Client: The target is Xaa-Pro aminopeptidase from Microbacterium.

Target sequence: MPHEYVLLTPRLIGLREVAHAVAAAEPSLAYRMDAGGMQIVLLDGDATVLTIVHPVPARPVEVRRLLGEDAPPEAEPRWWVDLVAPWEAEERAARVVAALTAVSDGTARDLAPGGRG

Starting minibinder: MSVILTKETIQEIIEKVKKSGSNPEAIAEKYAKEALKDYFKEDKNGEIPQDPKEAIKGLVEFVIDQVKAEQ

Backbone model:
């Protein structure tokens, strides 16, 4: 039963920002970068801690749906990053998400399993 | 094809850049390309993953950030 997050960032993020977040929050994790380039998986040995989906341009209507009145006032470009953690890694994943949020100047939202929406 | 990038590999690149004393970006790029070489292999159908230069650039930038932080 995975735990899902969305991270909205004002700038495109990649391996630089992920590496900074890992170094700050969970420095022992390794990175599996899948050949499709669609995600980075953070690993403790063989165990997944967090899957970071490649950013896509955020749609303003979806940003407003996610953030409500906290959405940025203008339709500035934002990047939408899906993040998925297995239940057993919830606390470690949350630390990495918080660090990545800080490094990227982003806004993260925790989505309940089953989608509260 | 996937690639595993570890803390130890990143630290090795950082040390090589520090020992070089010059051209830190070029040295970081050389070793980042080595560390990520299997990530860029074309599969049997000729399909290439998303731009491999972004992964190399990101790793190089992180390495340079760490080297500067130690000075």
């Amino acid at each position: 039963m995975p735990h899902e997050y969305v991270l909205l960032t004002p700038r495109l993020i990649g391996l630089r920002e992920v590496a900074h977040a890992v170094a700050a929050a969970e420095p022992s994790l390794a990175y599996r970068m899948d050949a499709g380039g669609m995600q980075i998986v953070l690993l403790d040995g063989d165990a997944t801690v967090l899957t970071i989906v490649h950013p896509v341009p955020a749609r303003p209507v979806e940003v407003r749906r996610l953030l409500g009145e906290d959405a940025p006032p203008e339709a500035e470009p934002r990047w939408w990053v899906d993040l998925v953690a297995p239940w057993e890694a919830e606390e470690r994943a949350a630390r990495v998400v918080a660090a990545l949020t800080a490094v990227s100047d982003g806004t993260a939202r925790d989505l309940a399993p089953g989608g509260r929406g | 094809m996937s690639v595993i990038l570890t803390k130890e590999t990143i630290q090795e690149i950082i040390e090589k850049v520090k020992k070089s004393g010059s051209n830190p970006e070029a040295i970081a790029e050389k070793y980042a390309k080595e560390a990520l070489k299997d990530y860029f292999k074309e599969d049997k159908n000729g399909e290439i993953p998303q731009d491999p230069k972004e992964a190399i650039k990101g790793l190089v930038e992180f390495v340079i950030d760490q080297v500067k932080a130690e000075q």

Consultant: All the structures and binding effects we discuss are predicted by computation, not measured.

Client: What does D51N do, in the binder's third helix?

Consultant: It ranks about level, so the starting design remains the running best. D51 has no steady partner, while asparagine grazes the target's G37 and H54. Binder Y39 also gains a hydrogen bond to the backbone of target D34, without evident benefit.

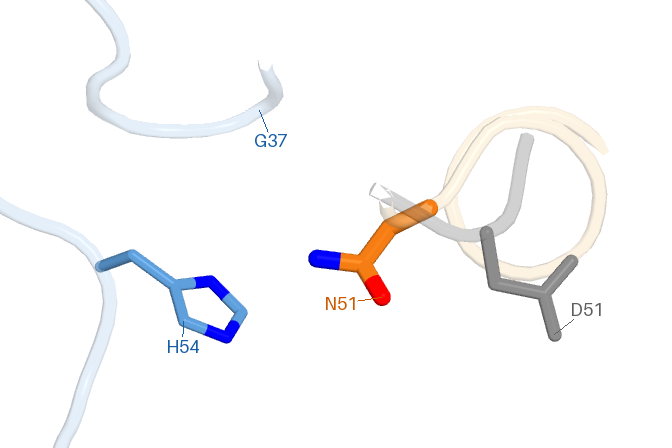
D51N near target G37 and H54, with the old side chain gray, the new one orange and target residues blue. Only one of the repeated predictions is pictured each time, with dashes for its possible hydrogen bonds; the text counts only contacts that most of the models share.

Client: And G58S, in the same helix?

Consultant: Predicted affinity falls. Glycine only brushes the target's L15 and R16, whereas serine presses against both. The spot may be too tight for even a small polar side chain.

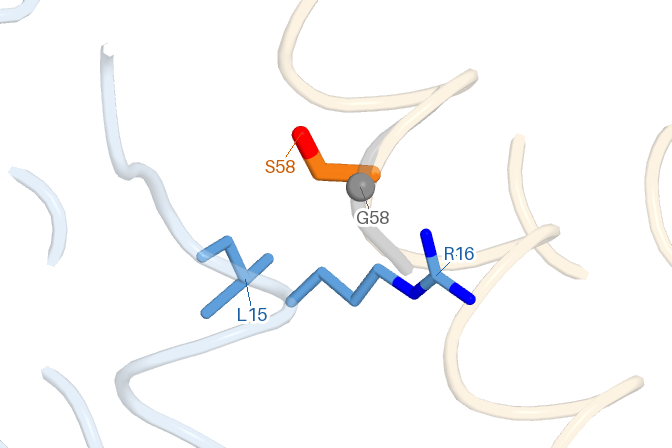
G58S beside target L15 and R16.

Client: What about F62R with D65P, further along?

Consultant: That variant ranks far lower. Binder F62 normally covers target A19, H20 and A23, while D65 forms a salt bridge with target R16 and a hydrogen bond to H20. The variant cannot be placed reliably. Arginine brings charge to a largely nonpolar patch and proline disrupts helices, so either could be responsible.

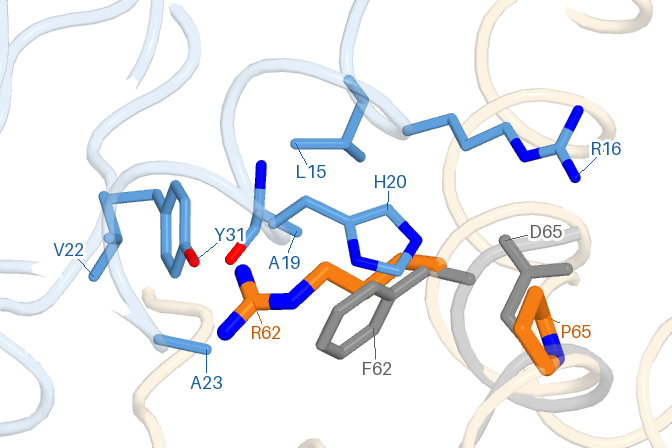
F62R and D65P laid onto the earlier pose, near target R16, A19, H20 and A23.

Client: How does L5M fare, in the binder's strand?

Consultant: It comes out behind in the prediction. Like leucine, methionine lies against target Y31 and pairs with its backbone, and it also reaches target L15. However, binder M1 loses its backbone hydrogen bond to target A35, so the longer side chain may unsettle the strand pairing.

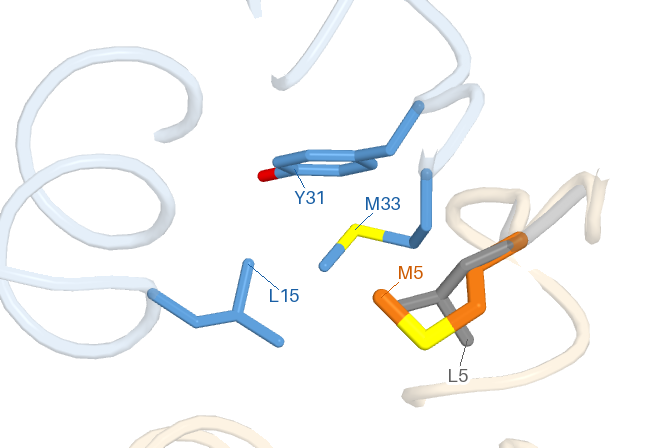
L5M among target L15, Y31 and M33.

Client: And L36F, in the second helix?

Consultant: Predicted affinity rises, and this becomes the running best. Both residues rest against target M33, so the contacts alone don't explain the gain. A broad aromatic ring plausibly fits methionine's flexible, sulfur-bearing side chain better.

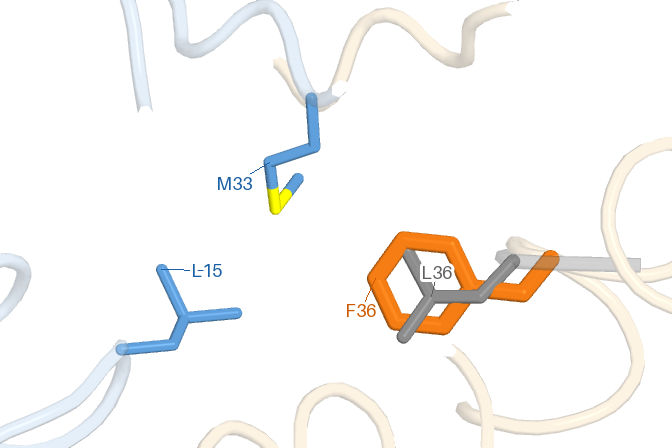
L36F with target L15 and M33.

Client: With F36 in place, what does V3E do in the strand?

Consultant: The variant ranks lower. Valine sits against target M33 and shares a backbone hydrogen bond with it. Glutamate loses that bond and only skims target Y31, R32 and M33. Its charge probably suits this greasy spot poorly, and it favors strands less than valine does.

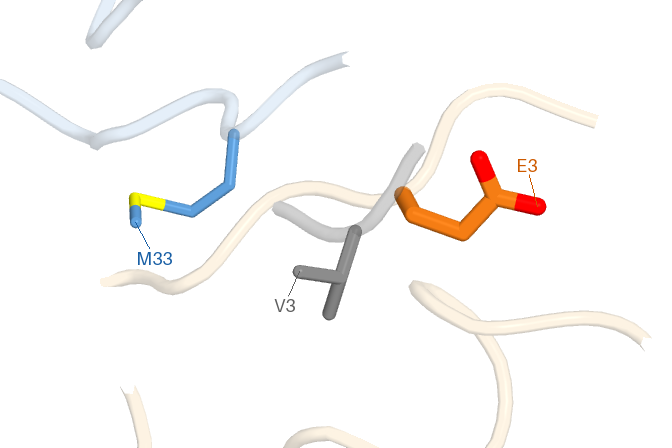
V3E next to target M33.

Client: What happens with F36M?

Consultant: It falls behind the running best in the prediction. Methionine still meets target M33, as the ring does, so the difference may lie in shape or rigidity.

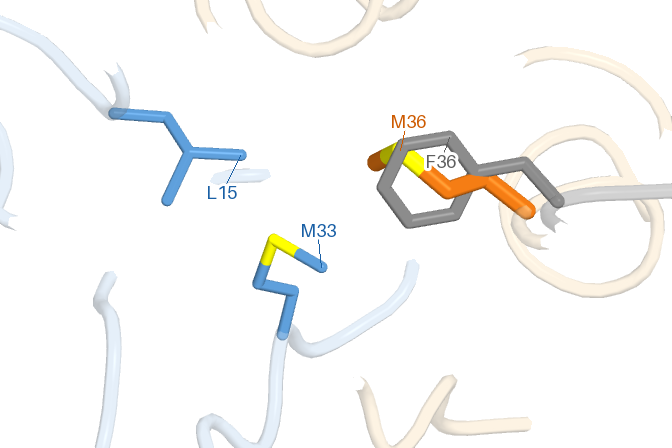
F36M beside target L15 and M33.

Client: And L5V together with D65G?

Consultant: Predicted affinity drops steeply, and no dependable binding arrangement emerges. Valine shortens a side chain that touches target Y31 and M33. Glycine removes the carboxylate that engages target R16 and H20, and may loosen the helix. Their effects can't be separated here.

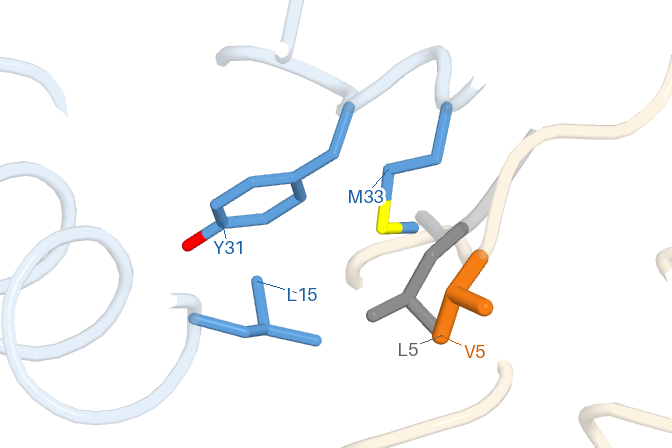
L5V superimposed on the earlier pose, with target L15, Y31 and M33.

Client: Suppose D65G comes with F62W instead?

Consultant: This also ranks far lower, and its placement is too uncertain to read contacts from. Tryptophan is still aromatic but may be too bulky against target A19 and H20. Losing the aspartate is an equally plausible cause.

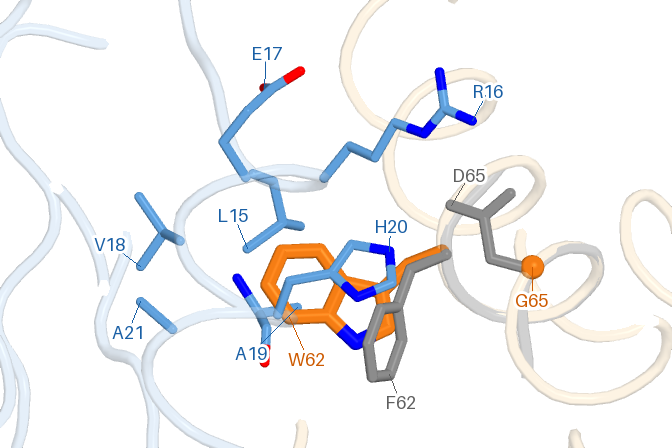
F62W and D65G on the earlier pose, along target residues L15 to A21.

Client: What about Y39H, in a binder loop?

Consultant: The ranking hardly moves, and Y39 stays. Tyrosine leans on target D34 and hydrogen-bonds to its backbone, while histidine merely grazes target A35. Those tyrosine contacts therefore seem dispensable.

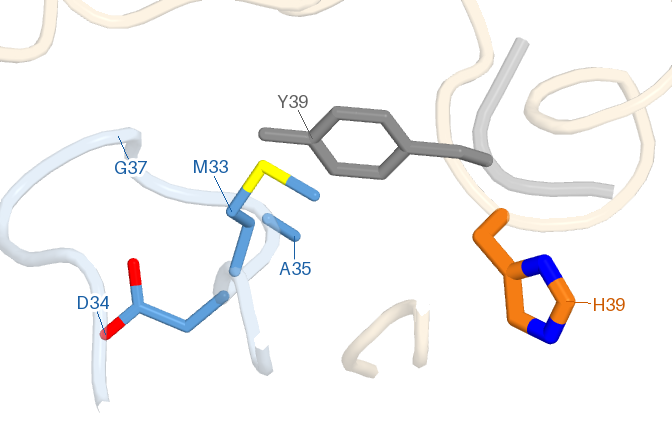
Y39H near target M33, D34, A35 and G37.

Client: How about L59D with F62M, in the third helix?

Consultant: The pair comes out far behind in the prediction, with no trustworthy model of the complex. Binder L59 has only faint contact with target L15, but a charge there could disturb the binder's own hydrophobic packing. F62M also removes the ring lying over target A19 and H20. Neither can be singled out.

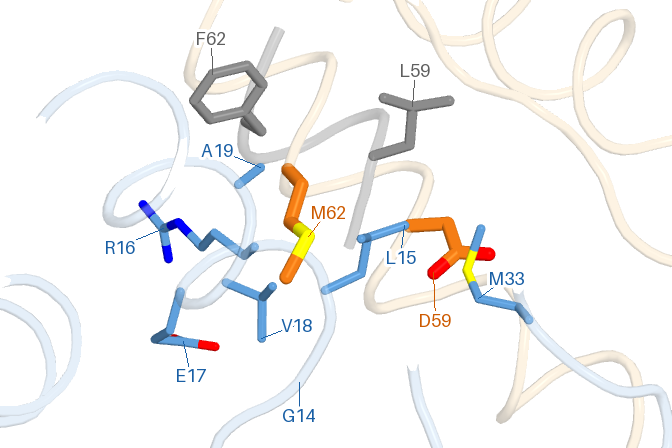
L59D and F62M overlaid on the earlier pose, near target L15, R16, A19 and M33.

Client: And V3I?

Consultant: Predicted affinity holds steady, so valine stays. Isoleucine keeps both the backbone hydrogen bond and the side-chain contact with target M33. Set beside V3E, this suggests the position prefers a branched, nonpolar residue.

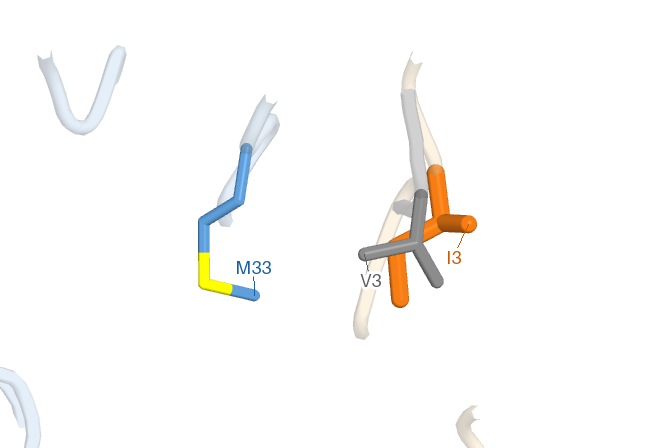
V3I against target M33.

Client: What does D51N do when paired with P52M?

Consultant: That variant ranks higher and becomes the running best. Neither original residue holds a steady contact. Now N51 hydrogen-bonds to the backbone of target D34 and A35 and nestles against G37, while M52 lightly touches D34 and A35. Since D51N alone is neutral in the starting design, replacing proline may let asparagine reach that loop. But no variant isolates P52M, and F36 is now present too.

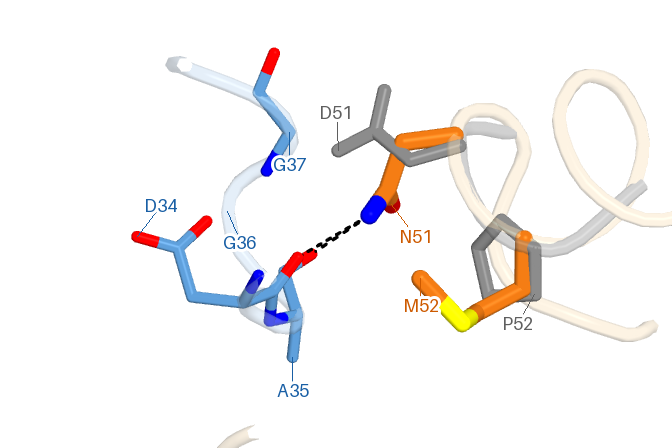
D51N and P52M beside target D34, A35, G36 and G37.

Client: On that background, what about A55H in the third helix?

Consultant: It comes out even in the prediction and isn't kept. Alanine just reaches target L15 and M33, while histidine settles against M33 and I40. There seems to be room for a larger residue, but no reward for filling it.

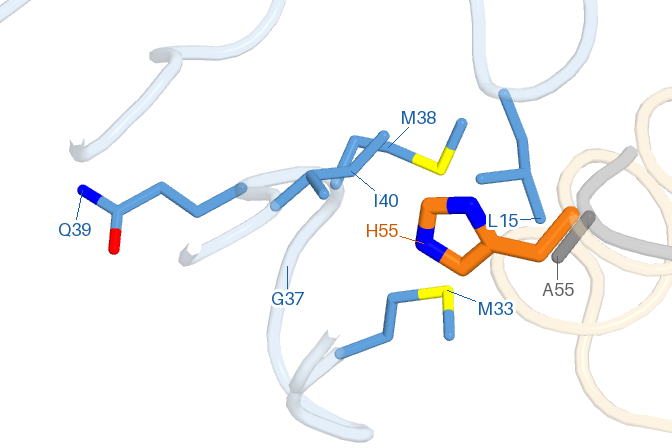
A55H among target residues including L15, M33 and I40.

Client: And F36M with K37P, in the second helix?

Consultant: The rank is essentially unchanged, so the running best stands. Binder position 36 loses contact with target M33, and position 37 has no steady partner either way. Binder M1 and V3 lose their backbone hydrogen bonds, but S2 bonds to the backbone of target M33 and binder Y39 moves against that residue. This rearrangement may offset the cost F36M shows alone.

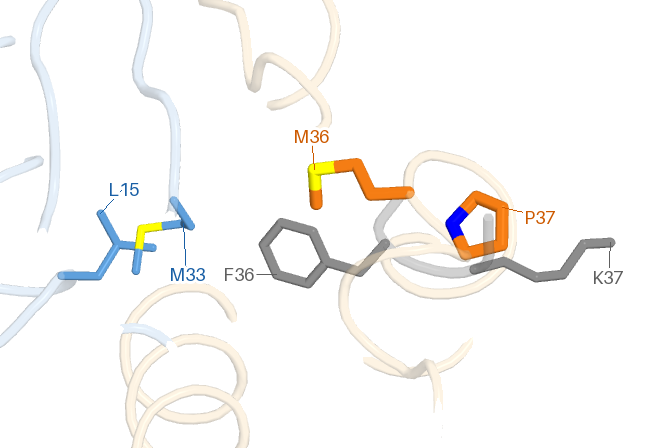
F36M and K37P with target L15 and M33.

Client: What about V3I with D65Q?

Consultant: Predicted affinity falls sharply. Binder I3 keeps the backbone bond to target M33, though not valine's side-chain contact. Q65 hydrogen-bonds to target R16 and H20 but cannot form aspartate's salt bridge. Binder E61 gains a bridge to R16 without rescuing the variant, and N51 loses its bond to target D34. Because V3I alone is neutral on an earlier background, D65Q is the likelier cause.

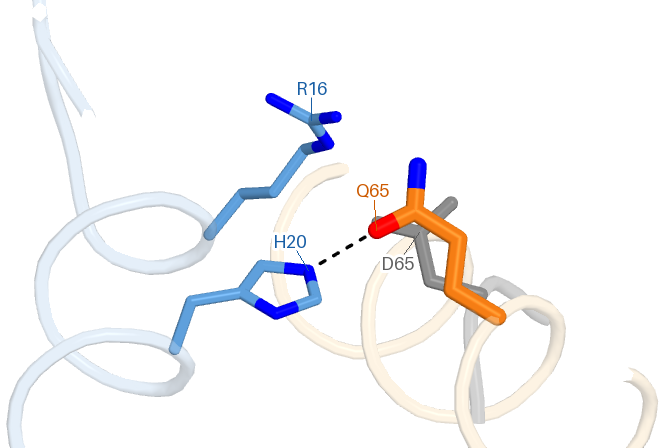
D65Q facing target R16 and H20.

Client: Which design is best overall?

Consultant: The one carrying L36F, D51N and P52M. It ranks higher than the start, and its interface is predicted with confidence.

Final sequence: MSVILTKETIQEIIEKVKKSGSNPEAIAEKYAKEAFKDYFKEDKNGEIPQNMKEAIKGLVEFVIDQVKAEQ

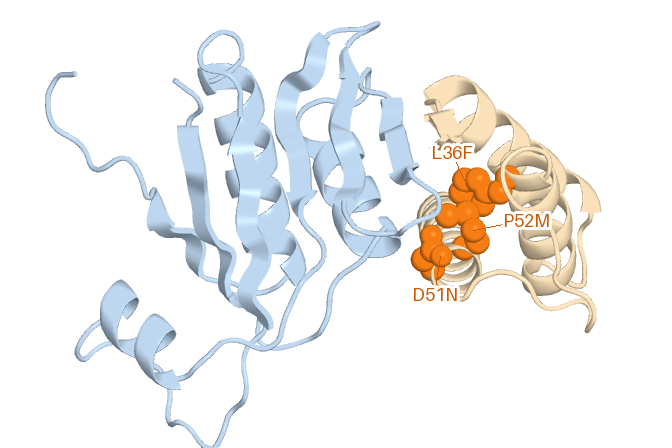
The final complex, with the target pale blue, the binder pale orange, and the L36F, D51N and P52M side chains as orange spheres.

Client: So what does this target want from a binder?

Consultant: The predictions favor a strand whose residues 1, 3 and 5 pair with the backbone of target A35, M33 and Y31. Around target M33 they favor nonpolar binder side chains: valine or isoleucine at 3, leucine at 5 and phenylalanine at 36. Asparagine at 51, accompanied by methionine at 52, adds hydrogen bonds to the backbone of target D34 and A35.

Against the target's helix, they favor phenylalanine at 62 over A19, H20 and A23, and aspartate at 65 for R16 and H20. Every variant altering either ranks far lower, though each carries two mutations. The predictions argue against introducing charge at binder positions 3 or 59, serine at 58, methionine at 5, or losing the acid at 65. Extra contacts alone don't ensure higher predicted affinity.